# Fitting a helical minibinder to a dioxygenase ferredoxin

A surface that mixes exposed hydrocarbon with charge poses a double problem: a binder must cover the nonpolar side chains closely without stranding the charged groups beside them. The target here, the ferredoxin subunit of a phenylpropionate dioxygenase from Pseudonocardiaceae, presented such a surface.

Target sequence: MTRGIDHAIPVCSVDELQDGEAVRVPREQAGTADDITVFNDNGEYFALNDTCTHASASLAEGWVEDGQVECPLHSGAFCLRTGEALGLPAVTDTVAHRVDVLGRIVFLLPDESQLTDGSGHEPA

Starting minibinder, 80 residues: QSLYEEIMYIIIEIMAKAFGKEFGVDYEEMYEEFEEFMYEFLEENIGDDDSEEAMAEFIEAIDEYYDMQAEKYEELMAQQ

Predicted starting complex, target first:
Amino acid sequence: MTRGIDHAIPVCSVDELQDGEAVRVPREQAGTADDITVFNDNGEYFALNDTCTHASASLAEGWVEDGQVECPLHSGAFCLRTGEALGLPAVTDTVAHRVDVLGRIVFLLPDESQLTDGSGHEPA
Amino acid sequence: QSLYEEIMYIIIEIMAKAFGKEFGVDYEEMYEEFEEFMYEFLEENIGDDDSEEAMAEFIEAIDEYYDMQAEKYEELMAQQ
Repeated sequence: MTRGIDHAIPVCSVDELQDGEAVRVPREQAGTADDITVFNDNGEYFALNDTCTHASASLAEGWVEDGQVECPLHSGAFCLRTGEALGLPAVTDTVAHRVDVLGRIVFLLPDESQLTDGSGHEPA
Repeated sequence: QSLYEEIMYIIIEIMAKAFGKEFGVDYEEMYEEFEEFMYEFLEENIGDDDSEEAMAEFIEAIDEYYDMQAEKYEELMAQQ
């Protein structure tokens, strides 16, 4: 099922999320199991589940570089585009979400696999 | 439905914050400007309330409005 702009969450202006920066969207706002972090890497926008799969660490506090974010607690890194774990100690992929920019507004479109209950379009 | 209105208000907050930061202008004044724009947009585009098409049109329109206000502000600053 394709999700349109009416399921997108406005996050911030492009001017408020500079290269290498990240902003965390609370799970209550996203309607998801985990908080979702939106990243800017060299003018491209990406989103991953906020919690590192190996530890209770926030990827919003990680280091963004060359299409990757490195977990702040240890050297595990994830591909921003795909959520793929890029080597030890990170061996479990995380979930990537869609980000669209319309006008100057960054929108988050959470992956359906991460949506929690209460939605009329999500079967339990 | 009212979900679209909630999203429009969030967009207005984002626009006013960004504009105020970019130009050093009072947030409340910019919020009122963008909110008034939203009300005028809704009045001129009365029809189905919460269509995806209407939301996309609003986003495009308010982004253009932002640029218009930014150009006016830049002209005022250039005049000193």

Every structure and binding effect described here was computed, not measured.

The target's strands supplied a nonpolar patch made of P10, L102, I105 and F107. Nearby lay its helical residues I5, D6 and E16, and R104 in a loop. The binder approached with helices 1 and 3. Each mutant was built from, and compared with, the best design so far, called the template.

## A18S

The A18S variant gave predicted affinity on a par with the starting design. Binder A18, in helix 1, only grazed target S13 and E16, and serine brushed just as lightly against S13 and D15. The added hydroxyl found no steady hydrogen bond with the target, which may explain its neutrality. The template kept alanine.

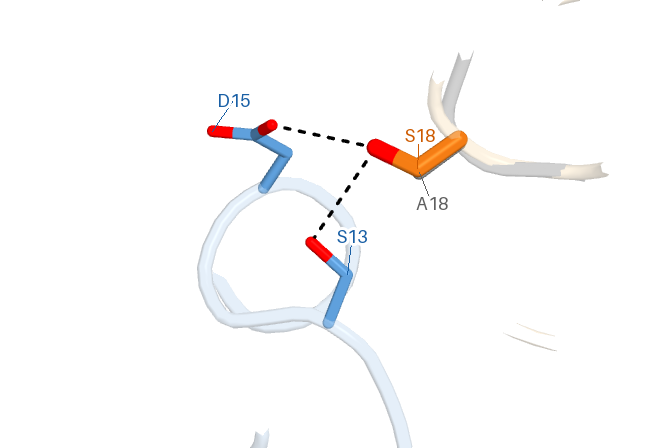
Binder replacement A18S near target S13 and D15, with the old side chain gray, the new one orange and target residues blue. The close-ups each come from a single predicted structure, whose polar contacts are dashed; only those that persist from model to model count as bonds in the text.

## I11F and I59T

The I11F/I59T variant of the binder lost a great deal of predicted affinity. In the template, I11 in helix 1 rested on target P10 and F107, while I59 in helix 3 met L102 and F107. The mutant could not be placed on the target with confidence, so its contacts were unknown. A large ring might have crowded the patch, and threonine might have covered it poorly, but the two effects could not be separated. Neither replacement was kept.

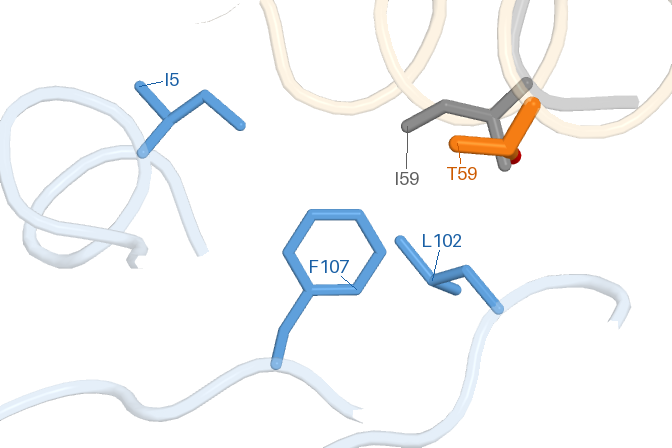
Binder replacement I59T with target I5, L102 and F107.

## D63Y

In our computational screen, D63Y was predicted to weaken binding severely. Binder D63, in helix 3, lay against target G103 and held R104 through a salt bridge and hydrogen bonds involving backbone atoms. No reliable binding mode emerged for the mutant. Tyrosine lacks the negative charge and needs much more room, so it plausibly suited this close approach to the loop poorly. Aspartate stayed.

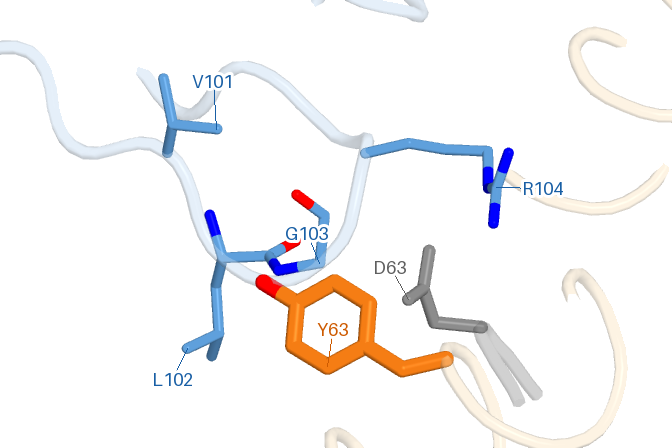
Binder replacement D63Y, laid onto the earlier design's pose, beside target V101, L102, G103 and R104.

## I7R and I59W

In the I7R/I59W variant, modelled recognition of the target was far poorer. At binder position 7, in helix 1, arginine traded isoleucine's contact with target P10 for hydrogen bonding to the backbone of I5 and D6. W59 still touched target L102 and F107 and also reached I105. Elsewhere, binder K17 stopped leaning on target E16, and binder D63 lost its hydrogen bond to the R104 backbone.

Those distant losses suggested that the binder had shifted to accommodate one or both large residues. New contacts at an edited position can come at the expense of others. The mutant was dropped.

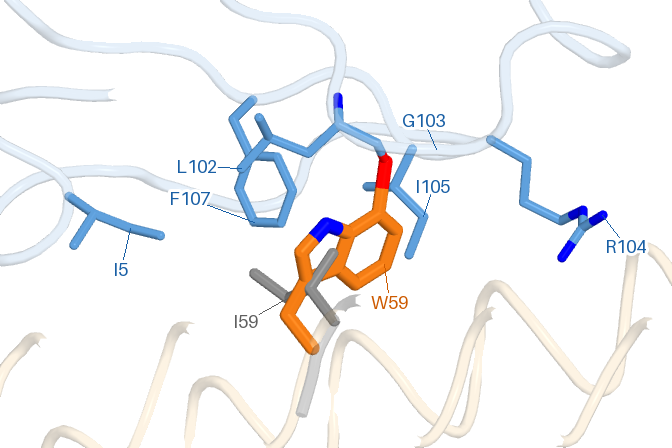
Binder replacement I59W among target I5, L102, G103, R104, I105 and F107.

## Y4F and K17F

When Y4F and K17F were introduced, the predicted verdict for binding was impairment. Both positions lie in binder helix 1. Y4 had touched and hydrogen-bonded to target D6, whereas F4, without the hydroxyl, made no lasting contact. F17 still lay against target E16 but could not form lysine's salt bridge. Each replacement removed a polar partner from a carboxylate, so either could have contributed. The template was unchanged.

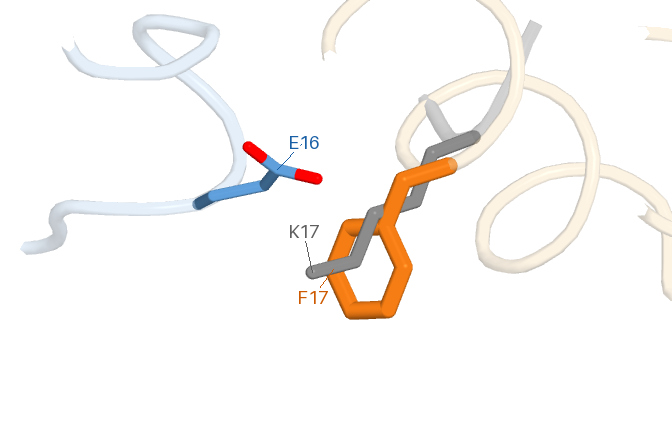
Binder replacement K17F beside target E16.

## I7M and M15L

The I7M/M15L variant gave a gain in predicted affinity. Binder M7 preserved isoleucine's contact with target P10 and extended to I5. L15, further along helix 1, met target R104 and I105 just as methionine had. Binder I11 also gained a contact with target I105, although K17 lost its salt bridge to target E16.

Methionine's flexible chain and leucine's compact branch may together have seated the helix better on the nonpolar patch. Neither was tested alone, so the credit belonged to the pair. This mutant became the template.

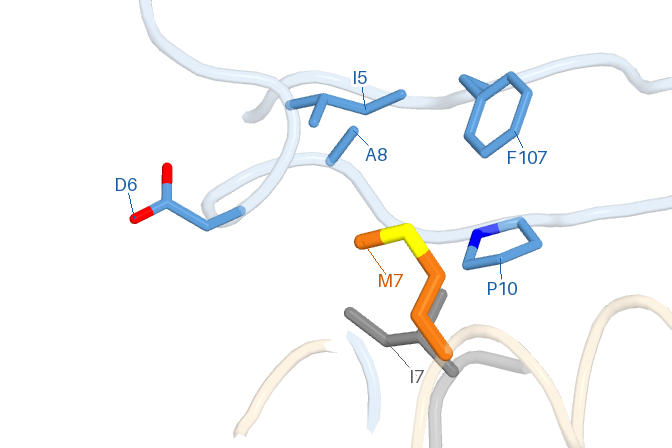
Binder replacement I7M with target I5, D6, A8, P10 and F107.

## A18L

The A18L variant of the binder lost much of its predicted affinity. Where alanine had hardly reached target S13 and E16, leucine pressed against D15. Near the other end of helix 1, binder Y4 lost contact with target D6. Since serine had been tolerated, size was a likely cause: a bulky hydrocarbon against an acidic residue may have tilted the helix. Alanine was retained.

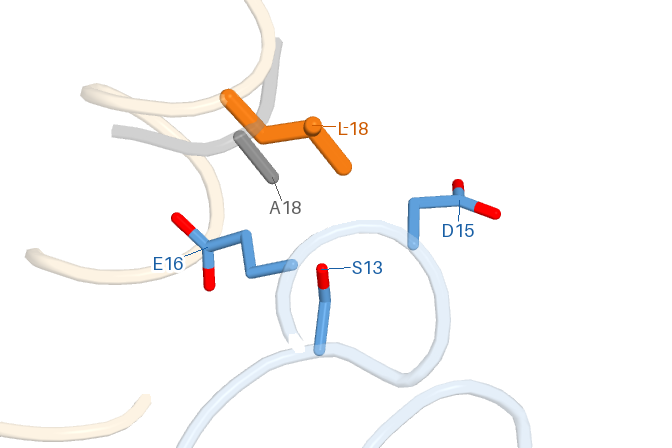
Binder replacement A18L near target S13, D15 and E16.

## K17R

In our computational screen, K17R was predicted to strengthen binding. In this template, binder K17 touched target E16 without forming a salt bridge, and arginine restored that pairing. Its longer side chain ends in a flat guanidinium group well matched to a carboxylate, which probably made the bridge easier to form. The new template carried I7M, M15L and K17R.

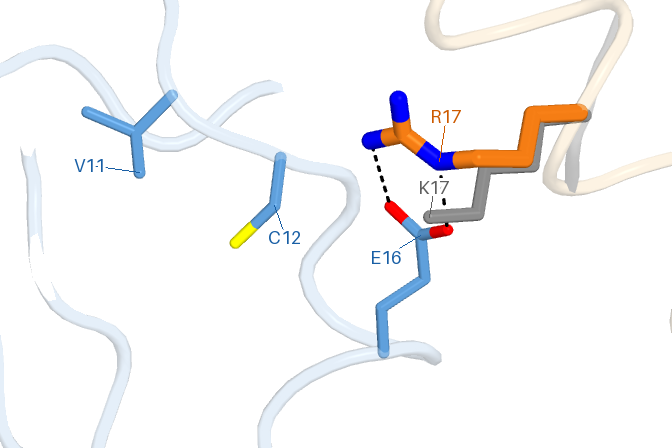
Binder replacement K17R with target V11, C12 and E16.

## Y4H

In the Y4H variant, modelled recognition of the target was intact. Binder Y4 now simply rested against target D6, and histidine exchanged that contact for a hydrogen bond. Either polar ring seemed an adequate neighbour for the aspartate, perhaps because a hydrogen bond at the rim must compete with water. Tyrosine remained in the template.

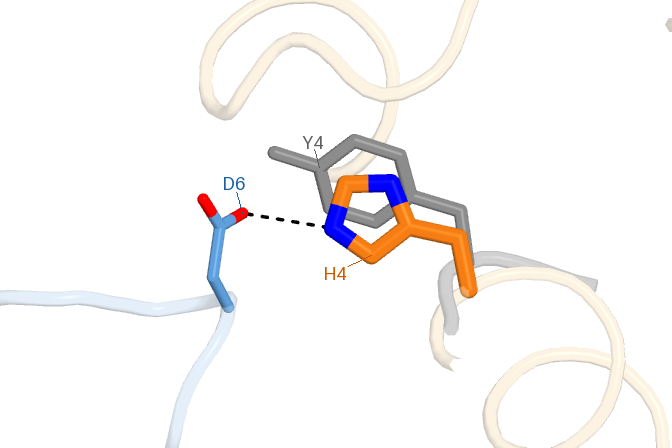
Binder replacement Y4H beside target D6.

## K21M

When K21M was introduced, the predicted verdict for binding was impairment. Binder K21, one helical turn beyond R17, also formed a salt bridge with target E16 in this template. Methionine, similar in length but uncharged, scarcely reached the glutamate. A backbone hydrogen bond between binder D63 and target R104 disappeared too. The loss of charge was the simplest explanation, and lysine was kept.

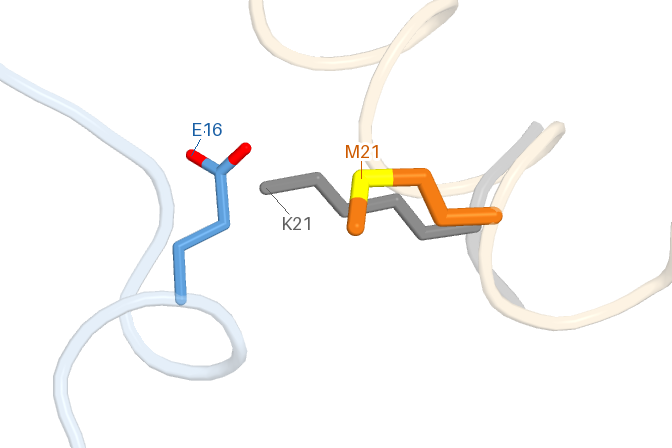
Binder replacement K21M beside target E16.

## I59A

The I59A variant gave a large loss in predicted affinity. Binder I59 had spanned target L102 and F107, but alanine reached only L102. Binder Y4 and E52 both drew away from target D6, and binder D63 lost a backbone hydrogen bond to R104.

This single replacement showed that position 59 mattered in its own right. Shortening it probably left a gap over the aromatic ring and unsettled the surrounding interface. Isoleucine stayed.

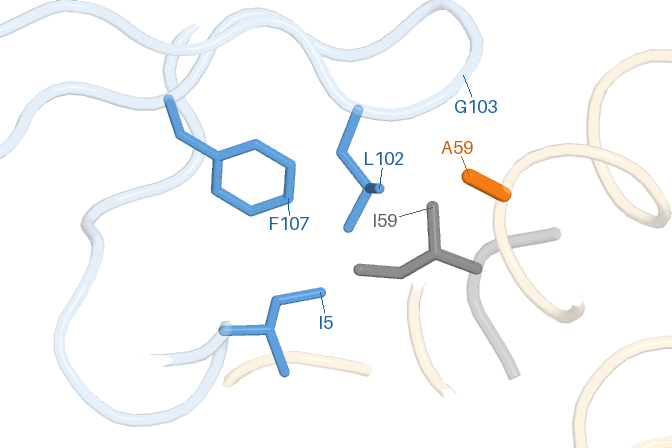
Binder replacement I59A with target I5, L102, G103 and F107.

## R17K and E52K

The R17K/E52K variant of the binder fell sharply in predicted affinity. Returning to lysine at position 17 reduced the salt bridge with target E16 to a simple contact. In helix 3, binder E52 had touched target I5 while sitting near the like charge of D6. K52 lay against D6 but formed no salt bridge and left I5. Binder M7 also lost target I5, and K21 lost its bridge to E16.

Undoing K17R probably accounted for some of the decline, leaving the share of E52K uncertain. Both were discarded.

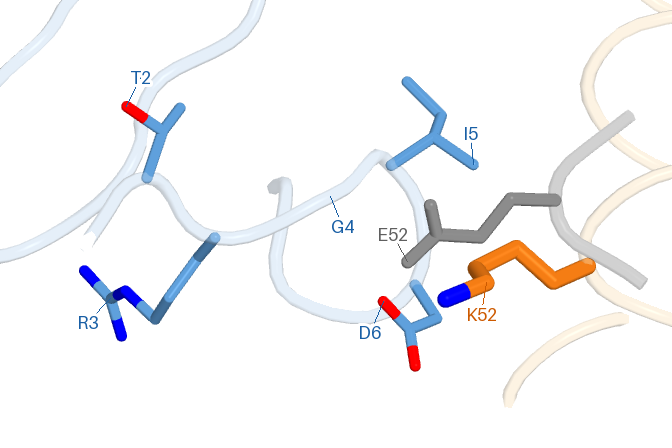
Binder replacement E52K with target T2, R3, G4, I5 and D6.

## L3R

In our computational screen, L3R was predicted to leave binding essentially unchanged. Binder L3, at the start of helix 1, touched target D6. Arginine hydrogen-bonded to that residue's backbone instead, without pairing with its carboxylate. One peripheral contact apparently substituted for another, and the template kept leucine.

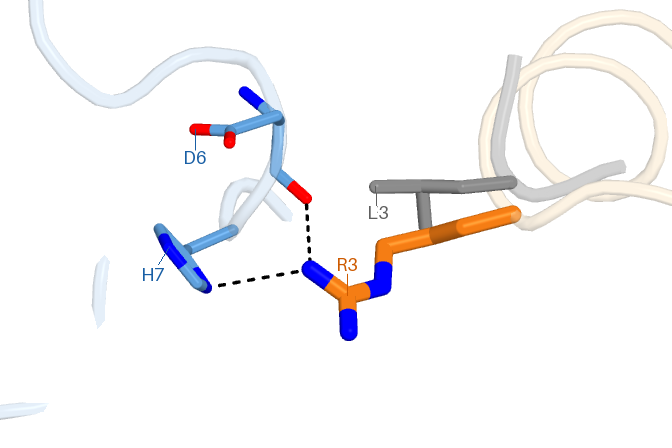
Binder replacement L3R near target D6 and H7.

## I11L

In the I11L variant, modelled recognition of the target was much poorer. Leucine touched the same target residues as binder I11 had: P10, I105 and F107. The visible losses were elsewhere, as binder Y4 left target D6, E52 left I5, and D63 gave up a backbone hydrogen bond to R104.

The local contacts did not explain so large an effect. Leucine branches one carbon further from the backbone than isoleucine, and at the centre of the patch that difference may have displaced both helices. I11 was retained.

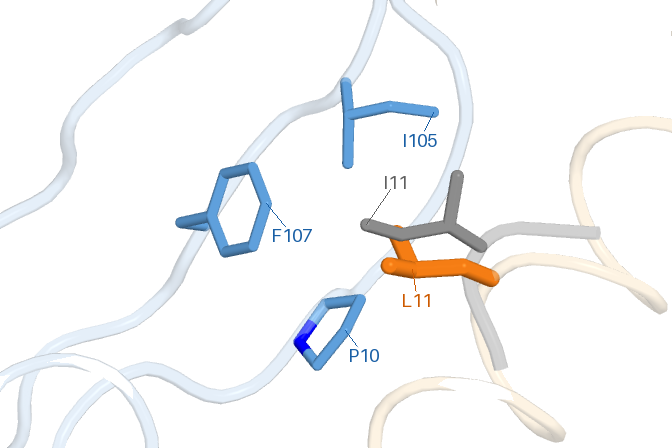
Binder replacement I11L against target P10, I105 and F107.

## E52K and D63A

When E52K and D63A were introduced, the predicted verdict for binding was impairment. Binder K52 again exchanged target I5 for D6. A63 fitted against target G103 and R104 but lacked aspartate's salt bridge and hydrogen bonds, and binder L15 lost touch with R104. A weaker hold on the loop was a plausible cause, consistent with D63Y, although E52K could also have contributed. The template did not change.

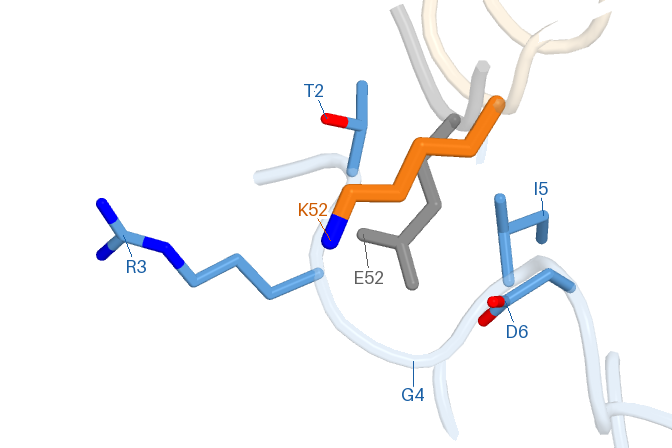
Binder replacement E52K, made together with D63A, beside target T2, R3, G4, I5 and D6.

## I10T

The I10T variant gave about the same predicted affinity as the template. Binder I10, in helix 1, lay against target P10, and threonine maintained the contact. Both side chains branch at the β-carbon, and the smaller, more polar one apparently sufficed on this side of the proline. Isoleucine was kept.

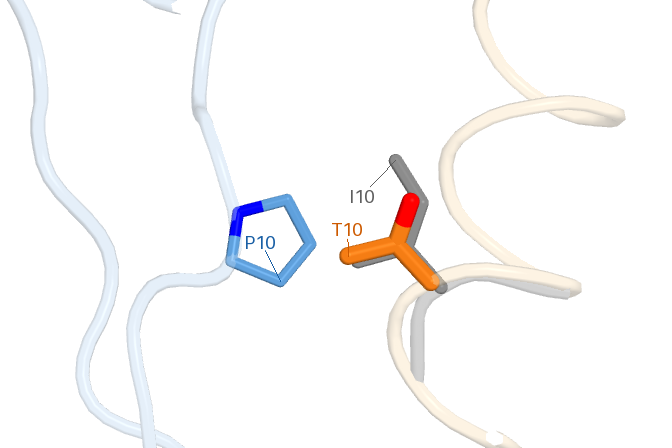
Binder replacement I10T beside target P10.

## E52P

The E52P variant of the binder kept its predicted affinity. Proline preserved the contact with target I5, added one with T2 and removed the negative charge near D6. Position 52 lies near the start of helix 3, where proline is often accommodated. The lack of a gain suggested that repulsion from target D6 had cost little. Glutamate remained.

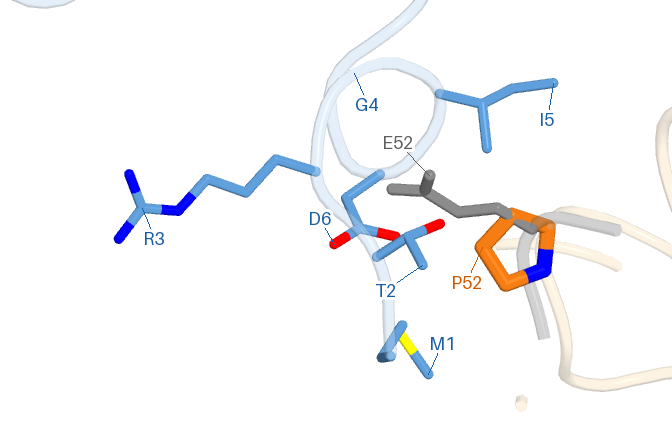
Binder replacement E52P with target M1, T2, R3, G4, I5 and D6.

## E52D

In our computational screen, E52D was predicted to have little effect on binding. Aspartate retained target I5, touched G4 and hydrogen-bonded to the backbone of D6, while staying close to its negative charge. Binder M7 also gained contact with target D6. These additions brought no clear benefit, as might be expected at a tolerant edge, and the replacement was not adopted.

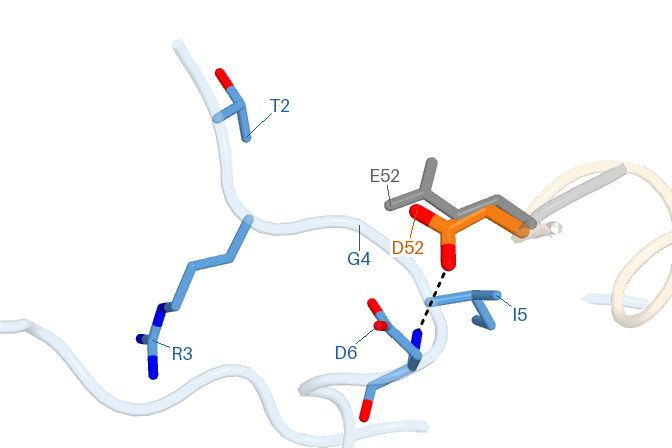
Binder replacement E52D with target T2, R3, G4, I5 and D6.

## The resulting design

The best design carried I7M, M15L and K17R. It was predicted to bind far better than the starting minibinder, and its interface was modelled with confidence.

Final sequence: QSLYEEMMYIIIEILARAFGKEFGVDYEEMYEEFEEFMYEFLEENIGDDDSEEAMAEFIEAIDEYYDMQAEKYEELMAQQ

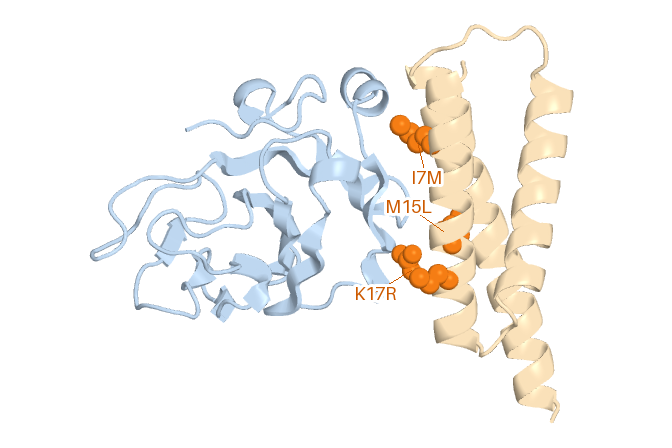
The whole final complex, with the target pale blue, the binder pale orange and the side chains that differ from the start as orange spheres.

## What this target wants from a binder

The predictions favored a closely fitted nonpolar centre over target P10, L102, I105 and F107. Isoleucine was preferred at binder positions 11 and 59, where leucine and alanine, respectively, were costly. M7 and L15 were favored as a pair. Binder I14, which lay along target residues 10 to 13 and against I105, and M55, against I5, extended the nonpolar surface but were never varied.

Around that centre, the predictions favored complementary charges: binder R17 and K21 facing target E16, and a compact acid, D63, at the R104 loop. Binder Y66 and D67 also engaged R104, though neither was tested. Position 18 suited a small residue such as alanine or serine.

The rim allowed more freedom, accepting L3R, Y4H, I10T, E52P and E52D without a clear predicted gain. Mutants containing E52K, or a large aromatic at position 11 or 59, fared poorly, but always alongside another replacement. The clearest things to avoid, according to the predictions, were reshaping position 11, shrinking position 59, adding bulk at 18 or 63, and removing the positive charge at 21.